# Mutating a helical minibinder against holin

The target was holin: MNNTTPDPLSVVTSVQKLVPVIGATVVAVSAFFNLQSQVSDLRTRVDLQTTTTAGVLTDIKTDIKDLKSQLNAVQNLQLKQGR

The starting minibinder was: NPKKEKRKAKEAALAAGGTPLENAEFHVDVAEELAEDIEELEEDLEEAEERFAEDPDDPEILKEIIEIDLELDELVAELINNHQLAILFQRAAN

All structures and outcomes here were computed, by comparing predicted interfaces, and none was measured.

## 1. Position 28

The first candidate had tryptophan in place of Val28, in the binder's second helix. The starting design had no reliable docking, so the valine had no assignable partners. The mutation was predicted to be a setback and was dropped. The complex remained uncertain, leaving no contacts to explain why.

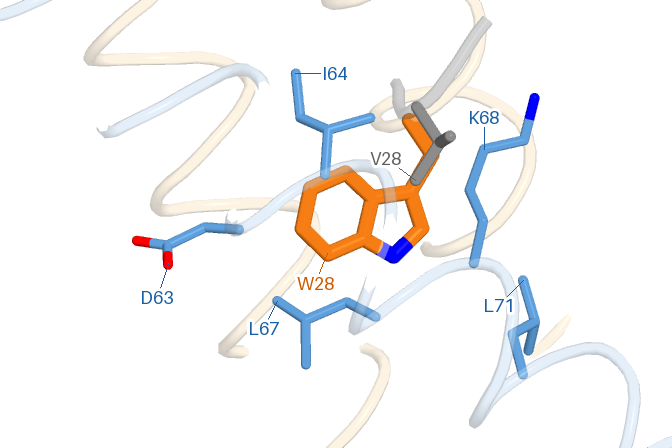
Tryptophan (orange) in place of Val28 (gray), with target residues in blue, including Ile64, Leu67 and Lys68. Only one of the repeated predictions is pictured each time, with dashes for its possible hydrogen bonds; a bond that most other predictions lack is treated as absent in the text.

## 2. Position 79

Next came asparagine in place of Leu79, in the third helix, again with no known partners. Following this mutation, the binder was predicted to bind more weakly, and leucine stayed. Asparagine is more polar and a poorer helix former, but without a trustworthy pose either explanation was a guess.

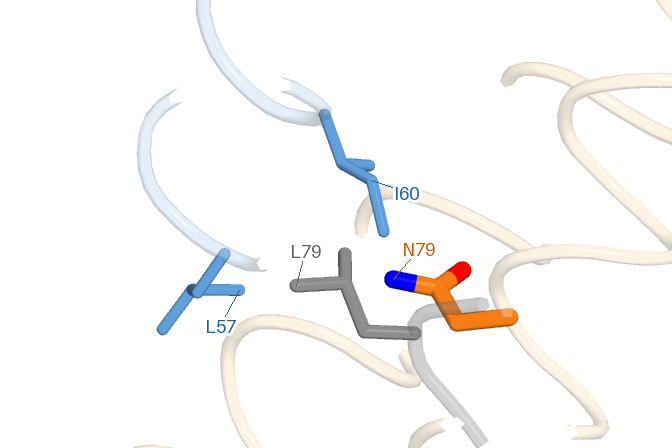
Asparagine in place of Leu79, with target Leu57 and Ile60.

## 3. Position 49

This candidate put valine in place of Glu49, in the second helix of the still unplaced binder. It seemed to leave predicted affinity higher, and it became the parent sequence. A credible pose emerged, with Val49 against the target's Arg43 and Val46. A small hydrophobic group probably suited the surface formed by that valine and the arginine's aliphatic stem.

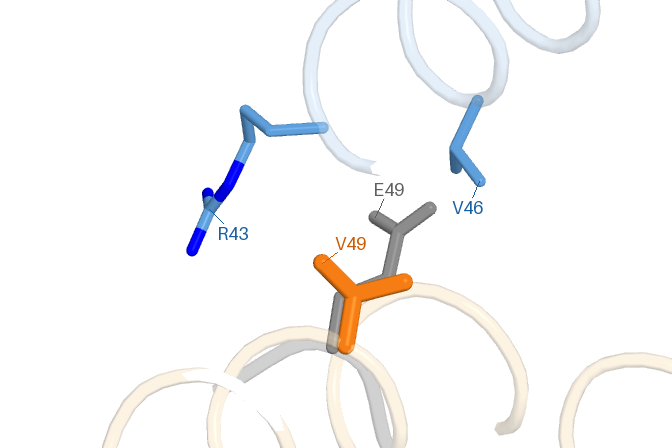
Valine in place of Glu49, with target Arg43 and Val46.

## 4. Position 66

Tyrosine was tried in place of Ile66, a third-helix residue with no consistent target contact. In the model this was a wash, and the parent sequence stood. The ring found no lasting partner either, which presumably explained the indifference.

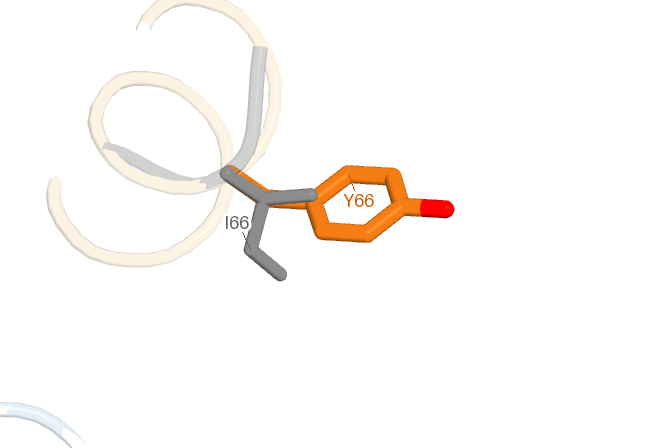
Tyrosine in place of Ile66, with no target residue near enough to draw.

## 5. Position 90

The next mutation was threonine in place of Gln90, late in the third helix. The glutamine lay against the target's Leu67 and Leu71 and hydrogen-bonded to its Gln70. Following the change, the binder was expected to bind more strongly, and threonine was kept.

Thr90 touched all three residues, while the binder's Asn94 took over hydrogen bonding to Gln70. The compact, branched side chain probably fitted the leucines better, at little cost in polar contact.

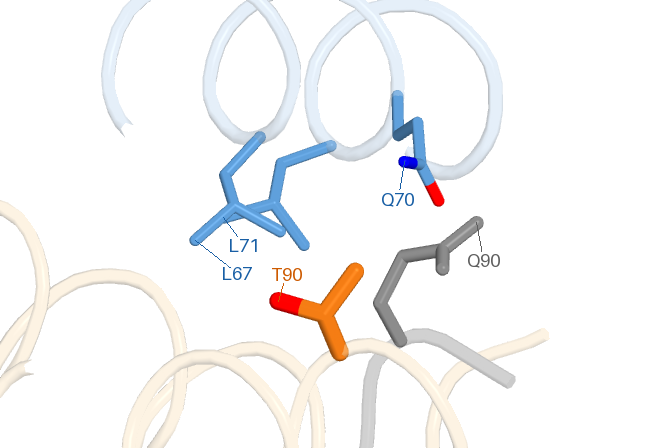
Threonine in place of Gln90, with target Leu67, Gln70 and Leu71.

## 6. Position 35

Here isoleucine stood in place of Ala35, a second-helix residue that only grazed the target's Leu57 and Lys61. Modelled affinity came out higher, and the mutation entered the parent sequence.

Ile35 rested firmly on both residues, apparently filling space that alanine had left empty. Along the same helix, Val28 reached the target's Ile64, and Glu42 gained contact and a hydrogen bond with the target's Thr50, suggesting that the whole helix sat better.

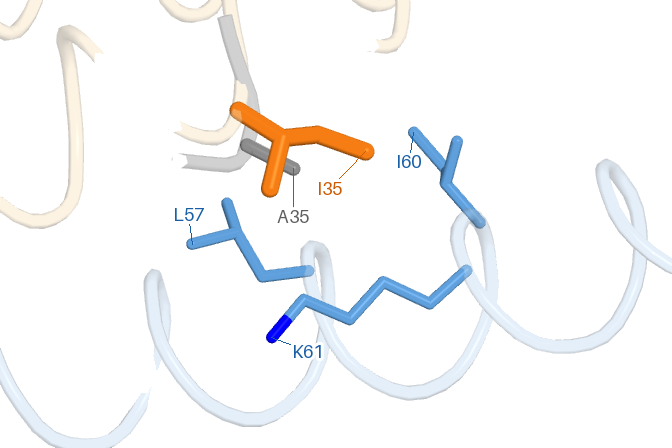
Isoleucine in place of Ala35, with target Leu57, Ile60 and Lys61.

## 7. Position 35

The same site then received glutamine in place of Ile35, the side chain lying on target Leu57 and Lys61. This was predicted to be a major setback, and isoleucine stayed. The binder no longer docked convincingly. Since even alanine had supported a pose, the likely trouble was a polar amide pressed against a hydrophobic surface.

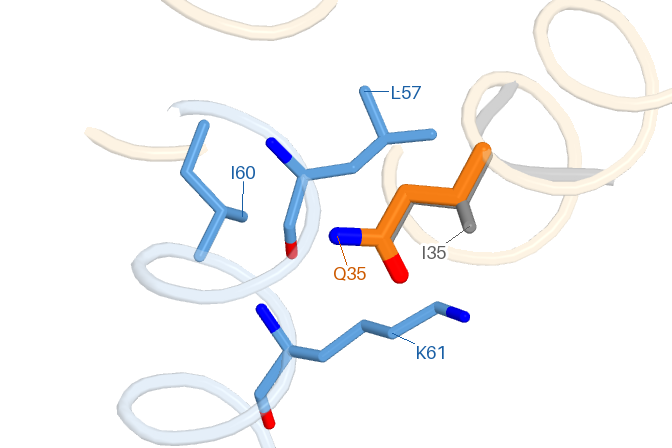
Glutamine in place of Ile35, overlaid on the earlier pose, with target Leu57, Ile60 and Lys61.

## 8. Position 70

This candidate had glutamate in place of Leu70, which sat in the binder's third helix without a regular target partner. Predicted binding was about as strong as before, and the mutation was not adopted. Glutamate also stayed clear of the target, so its charge probably mattered little.

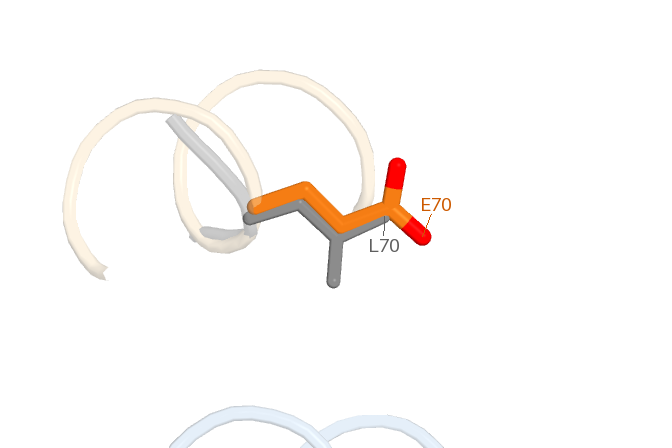
Glutamate in place of Leu70, with no target residue near enough to draw.

## 9. Position 56

In the loop between the second and third helices, tryptophan was put in place of Pro56, which touched the target's Leu35 and Val39. It seemed to leave predicted affinity lower, so proline remained.

The indole kept Leu35 and traded Val39 for the target's Phe32. Farther away, binder Glu42 let go of target Thr50, and binder Val28 of target Leu67. Extra bulk, or the loss of proline's rigidity, may have displaced the second helix.

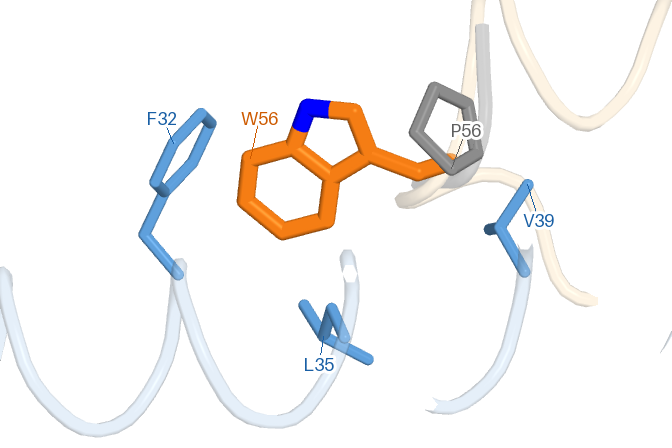
Tryptophan in place of Pro56, with target Phe32, Leu35 and Val39.

## 10. Position 83

Next was tyrosine in place of His83, a third-helix residue that lay against the target's Ile60 and Asp63 and hydrogen-bonded to the aspartate. The model marked it as a setback, and it was discarded.

Tyrosine preserved those interactions. Binder Glu42 gained a hydrogen bond to target Thr53, while binder Val28 lost target Ile64. The larger ring may have nudged the helices, but the contacts gave no clear explanation.

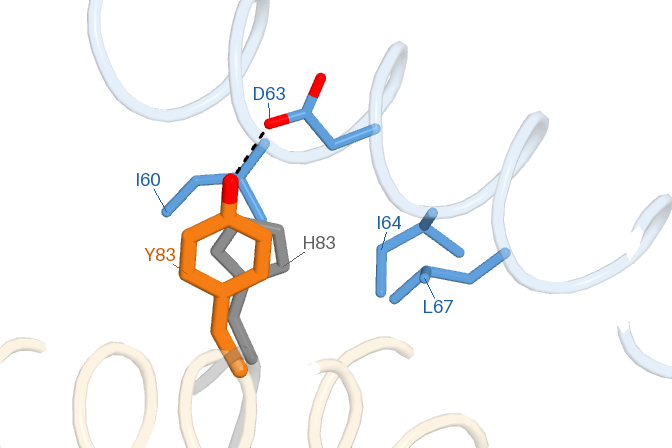
Tyrosine in place of His83, with target Ile60, Asp63, Ile64 and Leu67.

## 11. Position 83

Methionine was then tried in place of His83, again replacing the partner of target Ile60 and Asp63. The binder was predicted to bind about as strongly as before, and histidine was retained.

Met83 gave up Asp63 and lay against the target's Ile60 and Ile64. Binder Glu50 gained a salt bridge to target Arg43, while Val28 and Glu32 lost some packing against the target. The hydrogen bond to Asp63 thus looked dispensable, perhaps because hydrophobic contact could compensate.

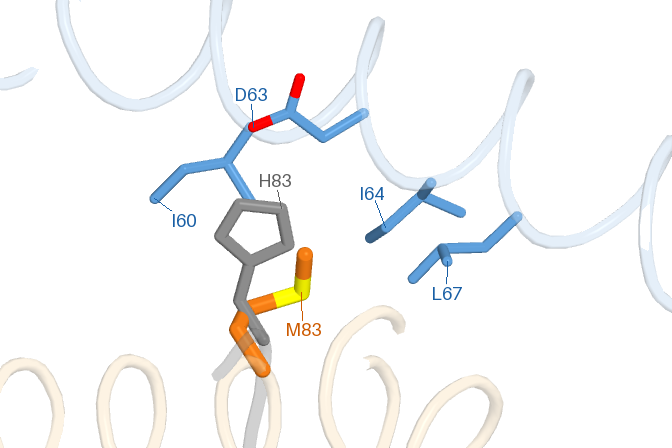
Methionine in place of His83, with target Ile60, Asp63, Ile64 and Leu67.

## 12. Position 90

This candidate carried proline in place of Thr90, which contacted the target's Leu67, Gln70 and Leu71. Computed affinity fell sharply, and the parent sequence was unchanged.

Proline only brushed Leu71. The binder's Leu21 and Ala31 found new contacts, but its Val28 lost target Leu67 and its Glu42 lost target Thr50. Lacking a backbone amide hydrogen, proline probably distorted the helix end as well as removing threonine's packing.

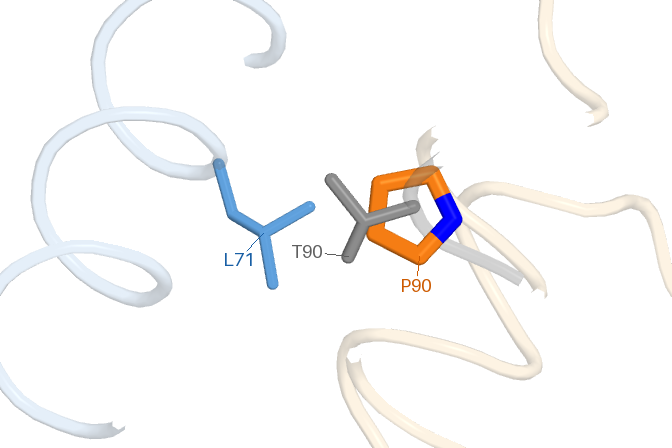
Proline in place of Thr90, with target Leu71.

## 13. Position 32

The next mutation was arginine in place of Glu32, in the second helix. The glutamate lay against the target's Ile64 and Lys68 and formed a salt bridge with the lysine. The prediction was a severe setback, and glutamate stayed. No dependable pose survived, most likely because the charge reversal turned attraction to Lys68 into repulsion.

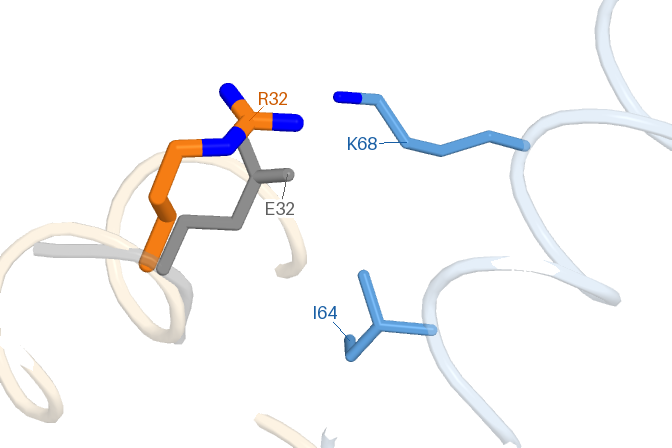
Arginine in place of Glu32, overlaid on the earlier pose, with target Ile64 and Lys68.

## 14. Position 24

Isoleucine went in place of Ala24, which met the target's Leu71 from early in the second helix. Following this mutation, the binder was expected to bind more weakly, and alanine was kept.

Ile24 still touched Leu71, and binder Ala31 reached target Ile64. However, binder Leu21 lost target Leu71 and Gln75, and binder Glu32 lost Ile64. Alanine apparently filled the available space already, so added bulk pushed its neighbours away.

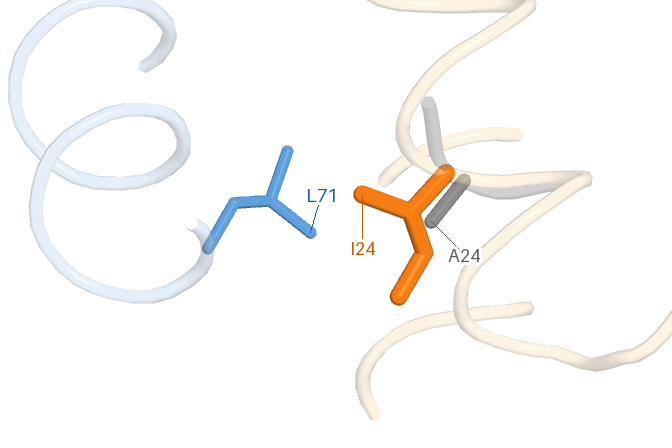
Isoleucine in place of Ala24, with target Leu71.

## 15. Position 90

This candidate had serine in place of Thr90, the residue set against target Leu67, Gln70 and Leu71. It seemed to leave predicted affinity lower and was set aside.

Serine made only glancing contact with the leucines. Although binder Ala31 gained target Ile64, the binder's Val28 and Ile87 lost target Leu67, and its Ile35 lost target Leu57. Serine keeps the hydroxyl but lacks the methyl, so that methyl probably supplied much of threonine's fit.

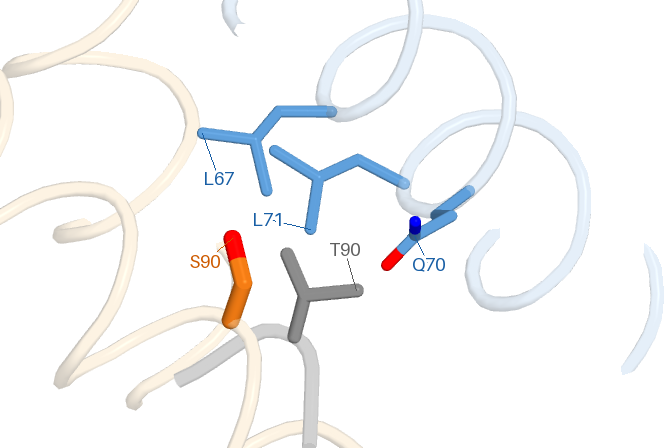
Serine in place of Thr90, with target Leu67, Gln70 and Leu71.

## 16. Position 80

Methionine was tried in place of Ile80, a third-helix residue that just skimmed the target's Ile60. This was predicted to be a wash and was not carried forward. Methionine made equally faint contact, suggesting a peripheral site where either hydrophobic side chain would do.

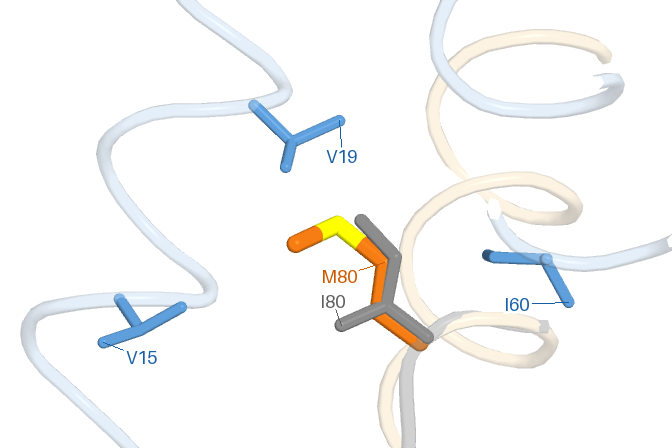
Methionine in place of Ile80, with target Val15, Val19 and Ile60.

## 17. Position 38

Next came leucine in place of Ile38, which rested on the target's Leu57 from the second helix. The binder was predicted to bind far more weakly, so isoleucine stayed.

Leu38 still touched Leu57, but the binder's Ile35 and Glu39 both lost it, and Val28 lost target Ile64. New contacts from binder Ala31 to target Ile64 and binder Glu50 to target Arg43 did not compensate. Moving the side chain's branch point probably disrupted a close fit around Leu57.

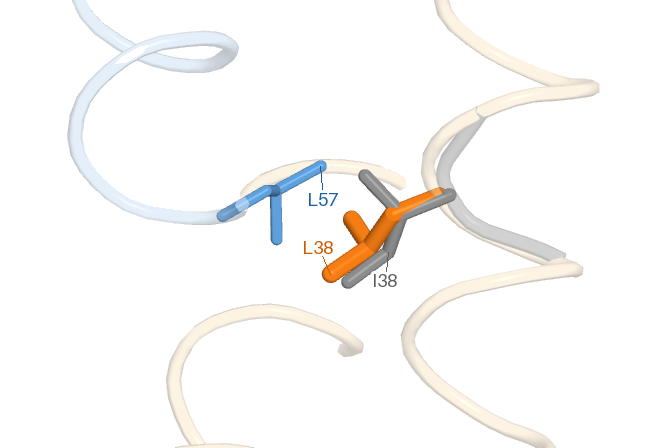
Leucine in place of Ile38, with target Leu57.

## 18. Position 53

This candidate put glutamate in place of Ala53, at the end of the second helix, where alanine hardly reached the target's Val39. Modelled affinity was higher, and this became the parent sequence.

Glu53 lay against Val39 and formed a salt bridge with the target's Arg43. Binder Ile66 also reached target Ser30, though binder Val28 lost target Ile64. The longer side chain probably offered both packing and a complementary charge.

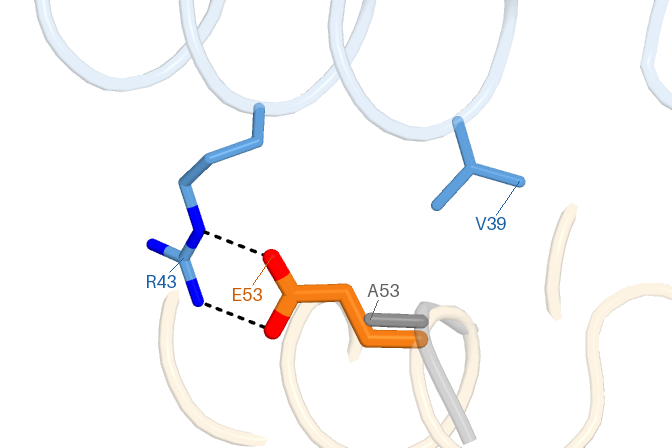
Glutamate in place of Ala53, with target Val39 and Arg43.

## 19. Position 49

Glutamate was restored in place of Val49, which lay against the target's Arg43 and Val46. This was predicted to be a large setback, and valine was retained.

Glu49 ended up near the target's like-charged Asp47, and the pose shifted. The binder's Ala31, Ile65 and Asp73 found new partners, but its Glu39 lost target Leu57 and its Glu42 lost target Thr50. Repulsion and lost hydrophobic contact probably combined, which might also explain the starting design's uncertain docking.

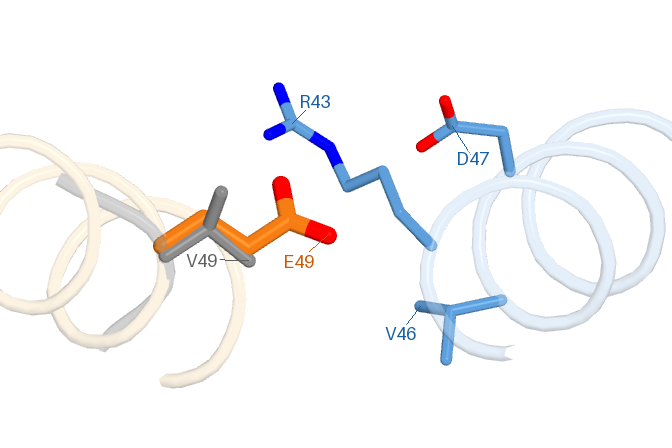
Glutamate in place of Val49, with target Arg43, Val46 and Asp47.

## What the predictions favor

The best design was candidate 18, which carried Ile35, Val49, Glu53 and Thr90. Its interface was confidently modelled, and its predicted binding was far better than at the start.

Its sequence was: NPKKEKRKAKEAALAAGGTPLENAEFHVDVAEELIEDIEELEEDLEEAVERFEEDPDDPEILKEIIEIDLELDELVAELINNHQLAILFTRAAN

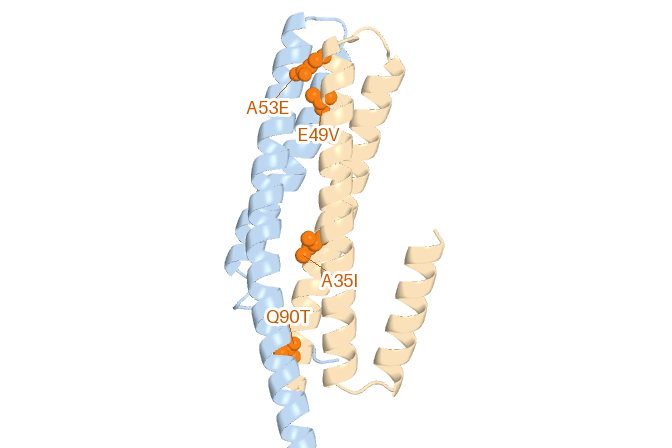
The final complex, with the target pale blue, the binder pale orange and side chains that differ from the start as orange spheres.

The predictions favored closely fitted hydrophobic side chains along the target's helical face: binder Val49 against Arg43 and Val46, Ile35 and Ile38 around Leu57, and the small Ala24 against Leu71. Threonine at binder position 90 suited the target's Leu67, Gln70 and Leu71. Binder position 83 accepted histidine or methionine beside target Ile60, while substitutions at 66, 70 and 80 made little difference.

Acidic residues were favored where they could reach the target's basic ones, with binder Glu32 paired to Lys68 and Glu53 to Arg43. The predictions argued against positive charge at binder position 32, negative charge at 49 and a polar amide at 35. They also disfavored extra bulk at 24 and 56, tyrosine at 83, leucine at 38, and serine or proline at 90.